The starting design was a helical minibinder of 92 residues, set against a PTS EIIB type-3 domain-containing protein from Bacillota.

The target sequence: MKILLCCLAGVTSTLFASKLKDAASRKRVDATVWSASEHAVEYSSNLADVILVEPQLKGSYEKIKADNPDKPVILISDDDFKNFNAQKIFDMAYDACQK

The starting binder: SEENLPPSEEEIMQMPFLVEVLANYLKEEGNKKMTKKELKRLAKTKEGKRKILKLYREFLKKIKGVNSDKEAQKIQKEIAKRYKKFVEKKLN

Structure prediction before any mutation:
């Protein structure tokens, strides 16, 4: 399962991506998690099974969704990002990829 | 040792993002002739990739169990200073 996190180029995003990887491991799902800024997302989005969008980039969410109609695009809420609710977000991404 | 392990697929895919983060940090704090283009060029060298990968792996170890943005920023600042020293040696 390949997860692309669209994010600001910052440490919080790297920490959240690490916690998504941990969440996948706890569910025994082999997952690849990487990050891209909003201007770089188009160069690797074809490799992703699901795209997650950080709340700071909510203004780009609809464009990213429109550009990737063949896969789930999920906007992370402010609360889930702020509180590092990575297990919840992983489960949402996993469920979206099943159907 | 750990720094000699080949990069995983995940680490390869993450590398462009890590380069961007470090380039932004160093452009702000480096000498005025240090451009993002030159920082990205250095990061593409074998030695640059090896250093970034080593620092990324150390960062991931240090953030285990961290649930605070402030604490993660402190760790990143320490790591970025080490990369700055590496870059300064290579540009002299």

Every structure and binding outcome here was a computational prediction, and none was measured.

The binder's first helix lay across the target's strands and an adjoining loop. Binder E9 and E10 paired with target K2 and K21, binder M13 rested against target W34, and binder F17 nestled among target C7, L8, A9, S35 and A36. The binder's third and fourth helices, with the loop between them, met a helical stretch of the target from V11 to K19.

## Variant 1: E10M and S68F

Binder E10 made a salt bridge with target K21 and a hydrogen bond to the backbone of V33, while binder S68, in the loop, only grazed target L15 and F84. With both substituted, the variant was predicted to bind far worse and was dropped. It could not be placed reliably on the target. Methionine can make neither of glutamate's polar bonds, a plausible cause, though the bulky phenylalanine may have contributed.

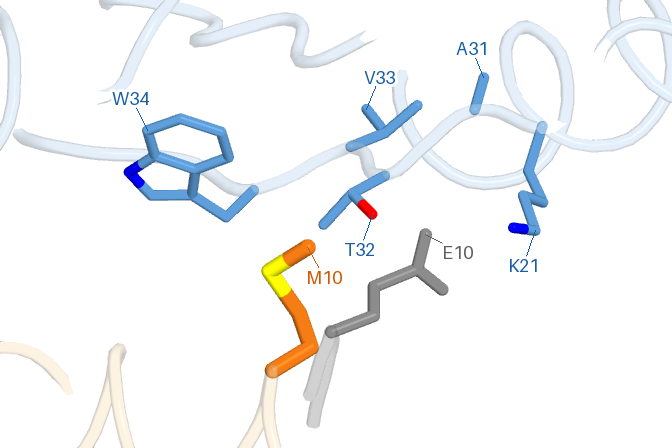
E10M overlaid on the parent's pose, with the old side chain gray, the new one orange, and target residues including K21 and V33 blue. Here and below, any dashes link polar atoms that lie close in one sampled model; the discussion ignores those that don't recur across predictions.

## Variant 2: Q14Y and A72L

In the first helix, binder Q14 hydrogen-bonded to the backbone of target S35; in the fourth, binder A72 brushed target V11 and L15. Predicted affinity hardly moved, so the parent sequence stayed. The tyrosine lay against target A17 and W34 and still bonded to S35, and the leucine reached V11, T12 and L15. Binder D69 and Q73 lost packing nearby, perhaps cancelling those gains.

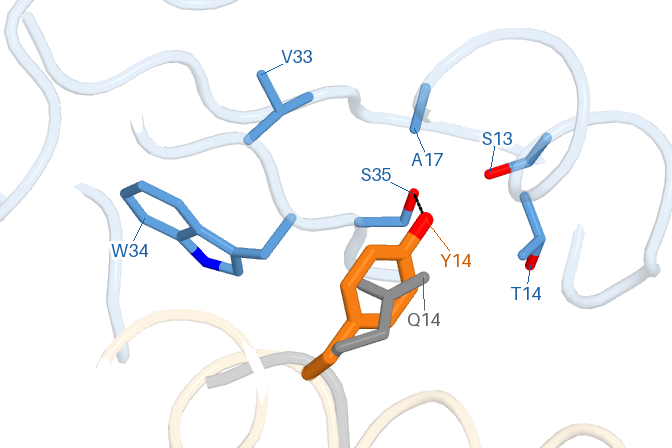
Q14Y beside target A17, W34 and S35.

## Variant 3: N67I and D69N

These binder positions supplied hydrogen bonds, N67 to target K19 and D69 to target T12. The substitutions were expected to reduce affinity sharply, and neither was kept. No trustworthy arrangement of the complex emerged. An isoleucine side chain cannot bond to lysine, which may have mattered, but the aspartate's charge disappeared at the same time.

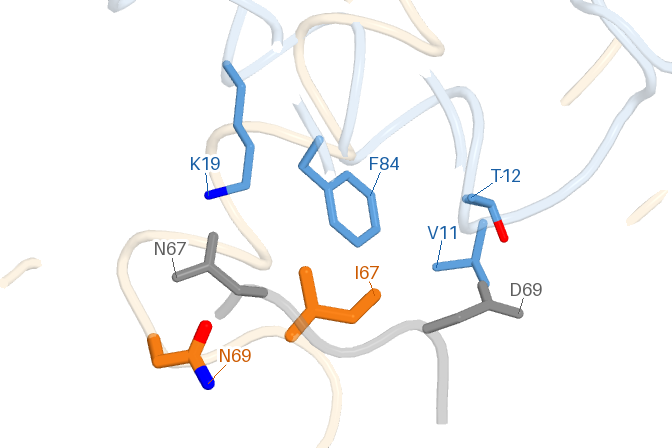
N67I and D69N overlaid on the parent's pose, near target T12 and K19.

## Variant 4: Q14S and Q76T

Here two binder glutamines were shortened: Q14, the partner of target S35, and Q76, which leaned on target V11. This variant was predicted to bind worse and was set aside. Threonine still met V11, but serine only skimmed target V33 and W34, and binder E10 lost its bond to V33. Serine was probably too short to secure the first helix against that strand.

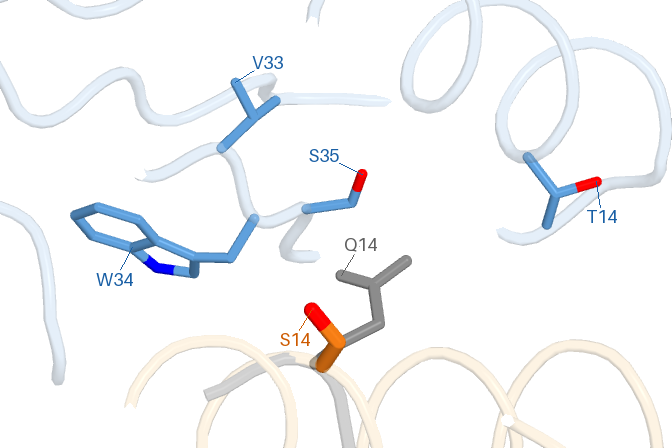
Q14S alongside target V33, W34 and S35.

## Variant 5: E9V and E10T

The binder's neighboring glutamates formed salt bridges with target K2 and K21. Replacing both was expected to hurt, leaving the parent sequence in place. Valine made no lasting contact, and threonine touched only target T32. Losing charge pairing and the bond to the target's V33 backbone likely explained the decline, although the two positions' shares could not be separated.

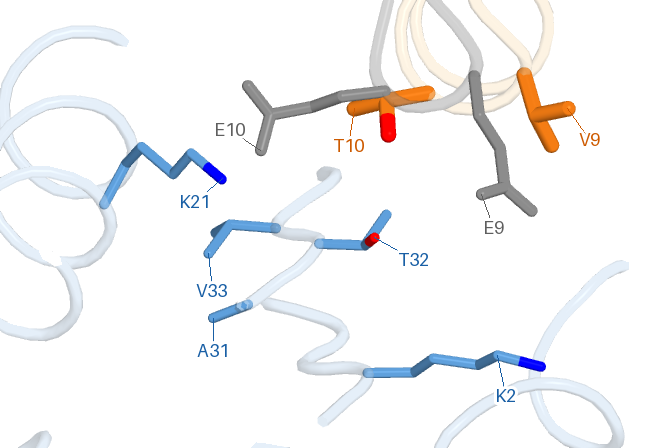
E9V and E10T with target K2, K21 and T32.

## Variant 6: E20Y and F59N

Binder E20 had no consistent partner, whereas binder F59, in the third helix, covered target V11 and T14. The prediction was for much worse binding, and the pair was discarded. The modelled placement was too uncertain to reveal new contacts. Small, polar asparagine would presumably cover that surface poorly, though the added tyrosine could also have interfered.

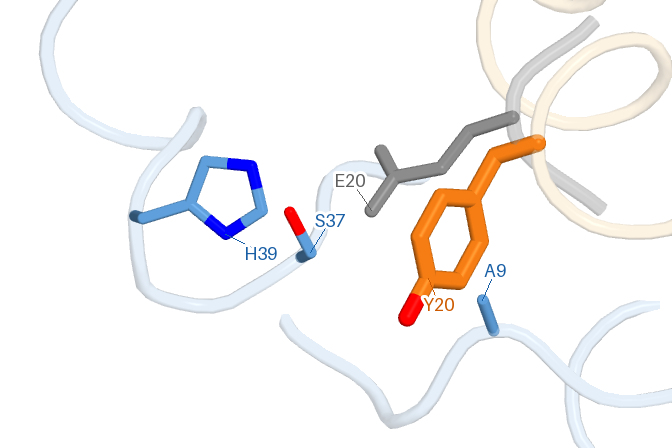
E20Y overlaid on the parent's pose, near target A9, S37 and H39.

## Variant 7: E9H and Q76M

Binder E9 paired with target K2, and binder Q76 sat against target V11. Together these substitutions were expected to enhance affinity, and the variant became the parent sequence. Histidine gave up the salt bridge and merely grazed target T32, so that bridge appeared dispensable. Methionine stayed on V11, where a nonpolar chain may suit valine better than an amide does, but neither substitution was tested alone.

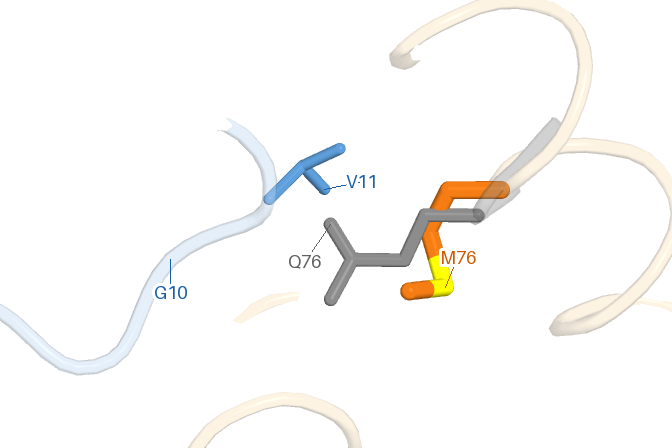
Q76M next to target G10 and V11.

## Variant 8: F17Y and D69G

Binder F17 occupied the space between the target's C7 to A9 loop and its S35 strand, and binder D69 bonded to target T12. The variant was predicted to bind about as well as its parent and was not adopted. Tyrosine traded some packing for hydrogen bonds to target T14 and the G10 backbone, while glycine lost the T12 bond. Either both changes were mild or they offset each other.

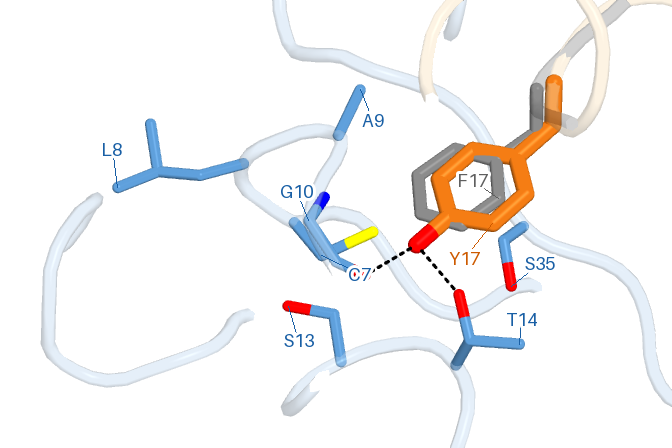
F17Y among target C7, A9, G10, T14 and S35.

## Variant 9: V21I and F59I

In the parent sequence, binder V21 lay against target A9 and G10, and binder F59 against target T14. Isoleucine at both sites was expected to reduce affinity, so neither carried forward. Position 21 kept its partners, but position 59 was left with only glancing contact, and binder Q14 lost a bond to target S35. Hydrophobic character alone may not have replaced the ring's reach.

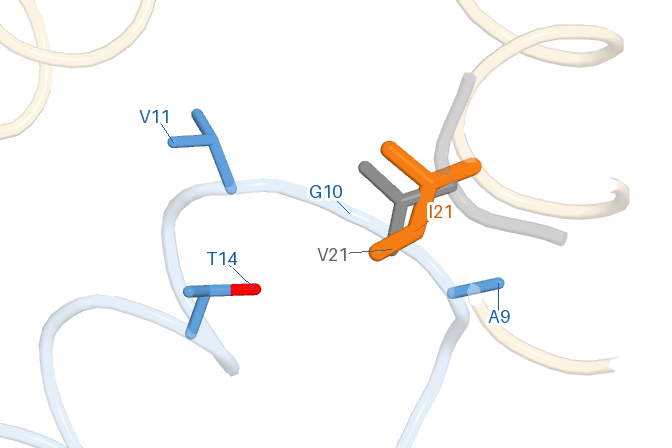
V21I facing target A9, G10 and V11.

## Variant 10: L18F and Y25F

Both sites were at the margin of the interface: binder L18 brushed target T14, and binder Y25 had no stable contact. The paired phenylalanines were expected to help and entered the parent sequence. Binder F18 remained peripheral, but F25 now met target V11, as did binder V21. A more complete nonpolar cover for V11 was a likely reason, though F18 might have contributed indirectly.

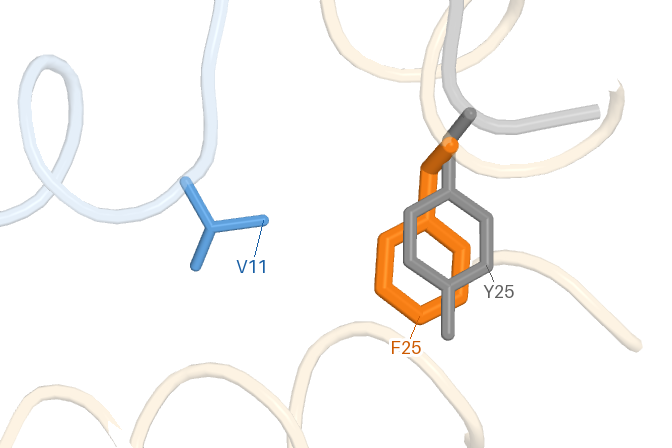
Y25F with target V11.

## Variant 11: E10M and I63L

Binder E10 still held target K21 and the V33 backbone, and binder I63, in the third helix, touched target L15. This combination was predicted to bind worse and went no further. Leucine retained L15 and added target T14. Methionine lay against target T32 and W34 but made neither polar bond, suggesting, in line with variant 1, that packing was a poor exchange for the glutamate.

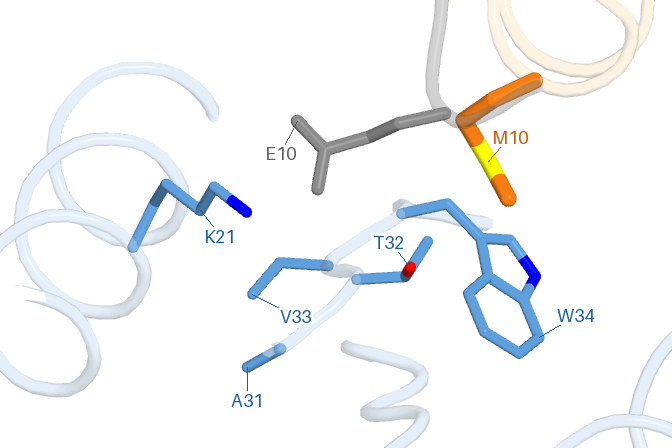
E10M near target K21, T32, V33 and W34.

## Variant 12: L60V and N67E

Binder L60 made slight contact with target S18, and binder N67 hydrogen-bonded to target K19. These substitutions were expected to hurt, and the parent sequence stood. Valine fell out of contact, while glutamate formed a salt bridge with K19. That would ordinarily look favorable, so the contacts did not readily explain the result.

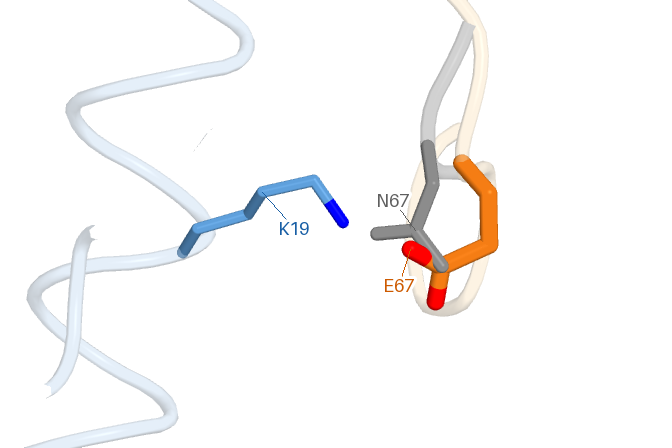
N67E with target K19.

## Variant 13: N24S and A72L

By now binder N24 was hydrogen-bonded to the backbone of target A9, while binder A72 still only skimmed target V11 and L15. A large reduction in affinity was predicted, and the variant was rejected. Serine lost the backbone bond; leucine pressed against V11 and L15, and binder D69 and Q73 again lost packing. Because A72L had been tolerated in variant 2, suspicion fell on N24S, although the surrounding sequence differed.

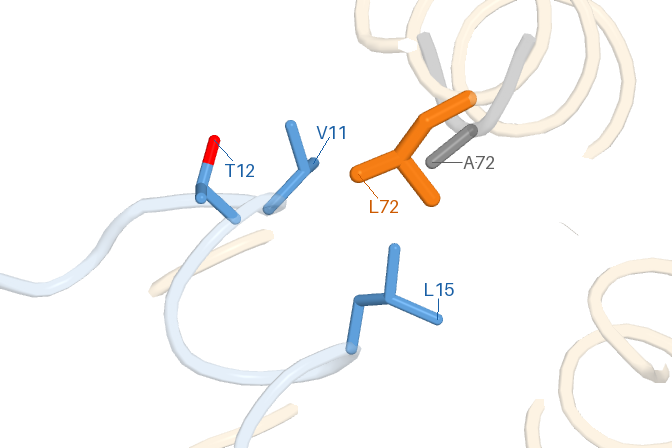
A72L beside target V11, T12 and L15.

## Variant 14: F17N and F59D

Two binder rings became polar side chains: F17, seated among target C7, L8, A9, S35 and A36, and F59, resting on target T14. The variant was predicted to bind far worse and was not kept. Asparagine retained only S35, aspartate scarcely reached T14, and the binder shifted, losing its bonds to target V33 and S35. The rings probably helped hold those polar contacts in register.

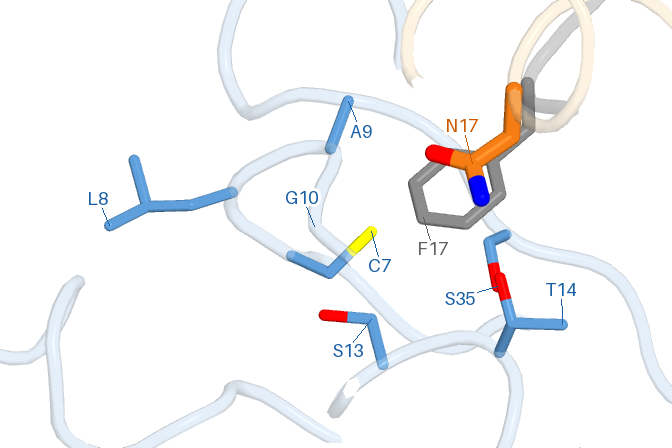
F17N among target C7, L8, A9 and S35.

## Variant 15: E10D and V21W

Binder E10 linked target K21 with the V33 backbone, and binder V21 fitted against target A9, G10 and V11. Shortening the first and enlarging the second was expected to hurt badly, so the parent sequence remained. Aspartate kept the salt bridge but bonded to target T32 instead of V33. Tryptophan lost A9, and binder N24 and F25 lost their holds on target A9 and V11. The large ring may have crowded this loop, while the shorter acid fell short of the backbone.

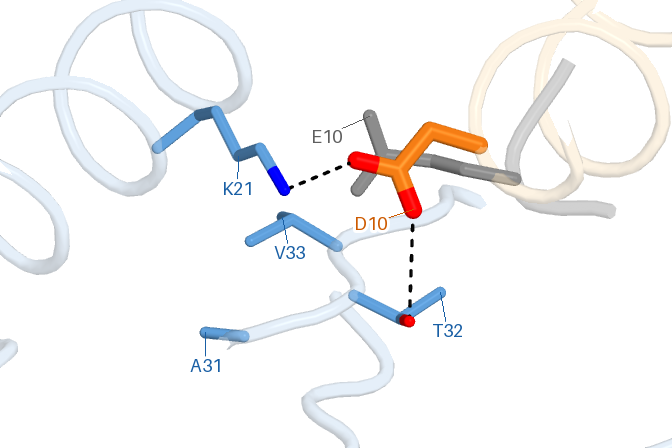
E10D near target K21, T32 and V33.

## Variant 16: M13L and Q73R

Binder M13 lay against target W34, and binder Q73, in the fourth helix, against target V11. This variant was predicted to bind better, and both substitutions were kept. Leucine and arginine had the same partners as their predecessors, and binder V21 lost touch with V11, so the contacts offered no clear explanation. Leucine's lower flexibility might have helped, but its effect was not isolated.

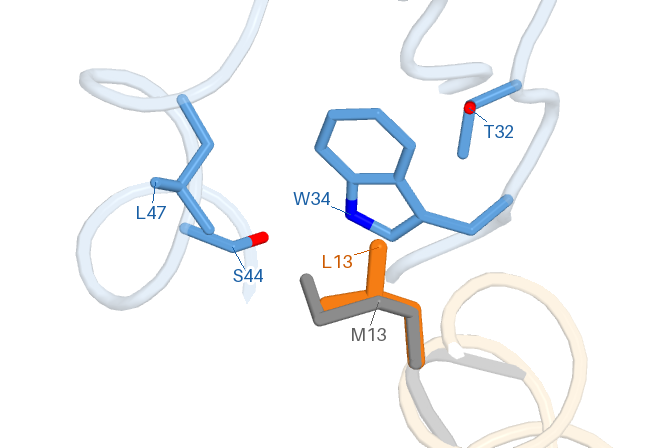
M13L beside target W34 and L47.

## The resulting design and its interface

Variant 16 was the best design overall, carrying E9H, M13L, L18F, Y25F, Q73R and Q76M. It was predicted to bind far better than the start, with a confidently modelled interface.

Its sequence: SEENLPPSHEEILQMPFFVEVLANFLKEEGNKKMTKKELKRLAKTKEGKRKILKLYREFLKKIKGVNSDKEARKIMKEIAKRYKKFVEKKLN

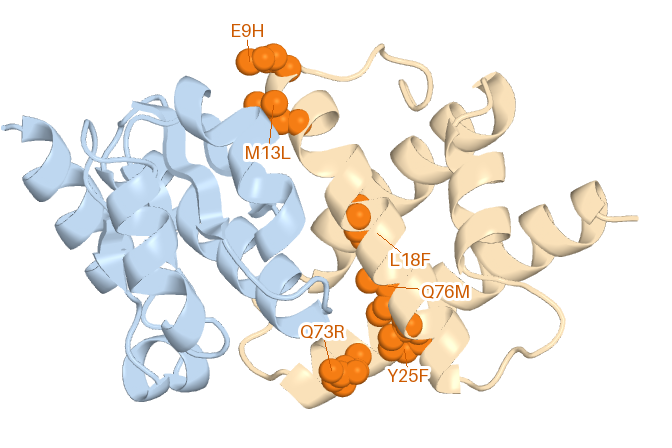
The whole final complex, with the target pale blue, the binder pale orange, and side chains that differ from the start as orange spheres.

Because substitutions came in pairs, the lessons for single positions remained inferences. The predictions favored a first helix whose polar side chains reached the target's backbone: binder E10 to target V33, with a salt bridge to K21, binder Q14 to target S35, and binder N24 to target A9. Between these, they favored leucine at binder position 13 against target W34, an aromatic ring at 17 and a compact valine at 21.

Along the target's helix, they favored surrounding V11 with binder F25, M76 and the long chain of R73, while keeping binder F59 on target T14 and a neutral N67 bonded to target K19. The changes to avoid, by these predictions, were replacing binder E10, even with aspartate, shortening positions 14 or 24 to serine, removing the rings at 17 and 59, and adding bulk at 21.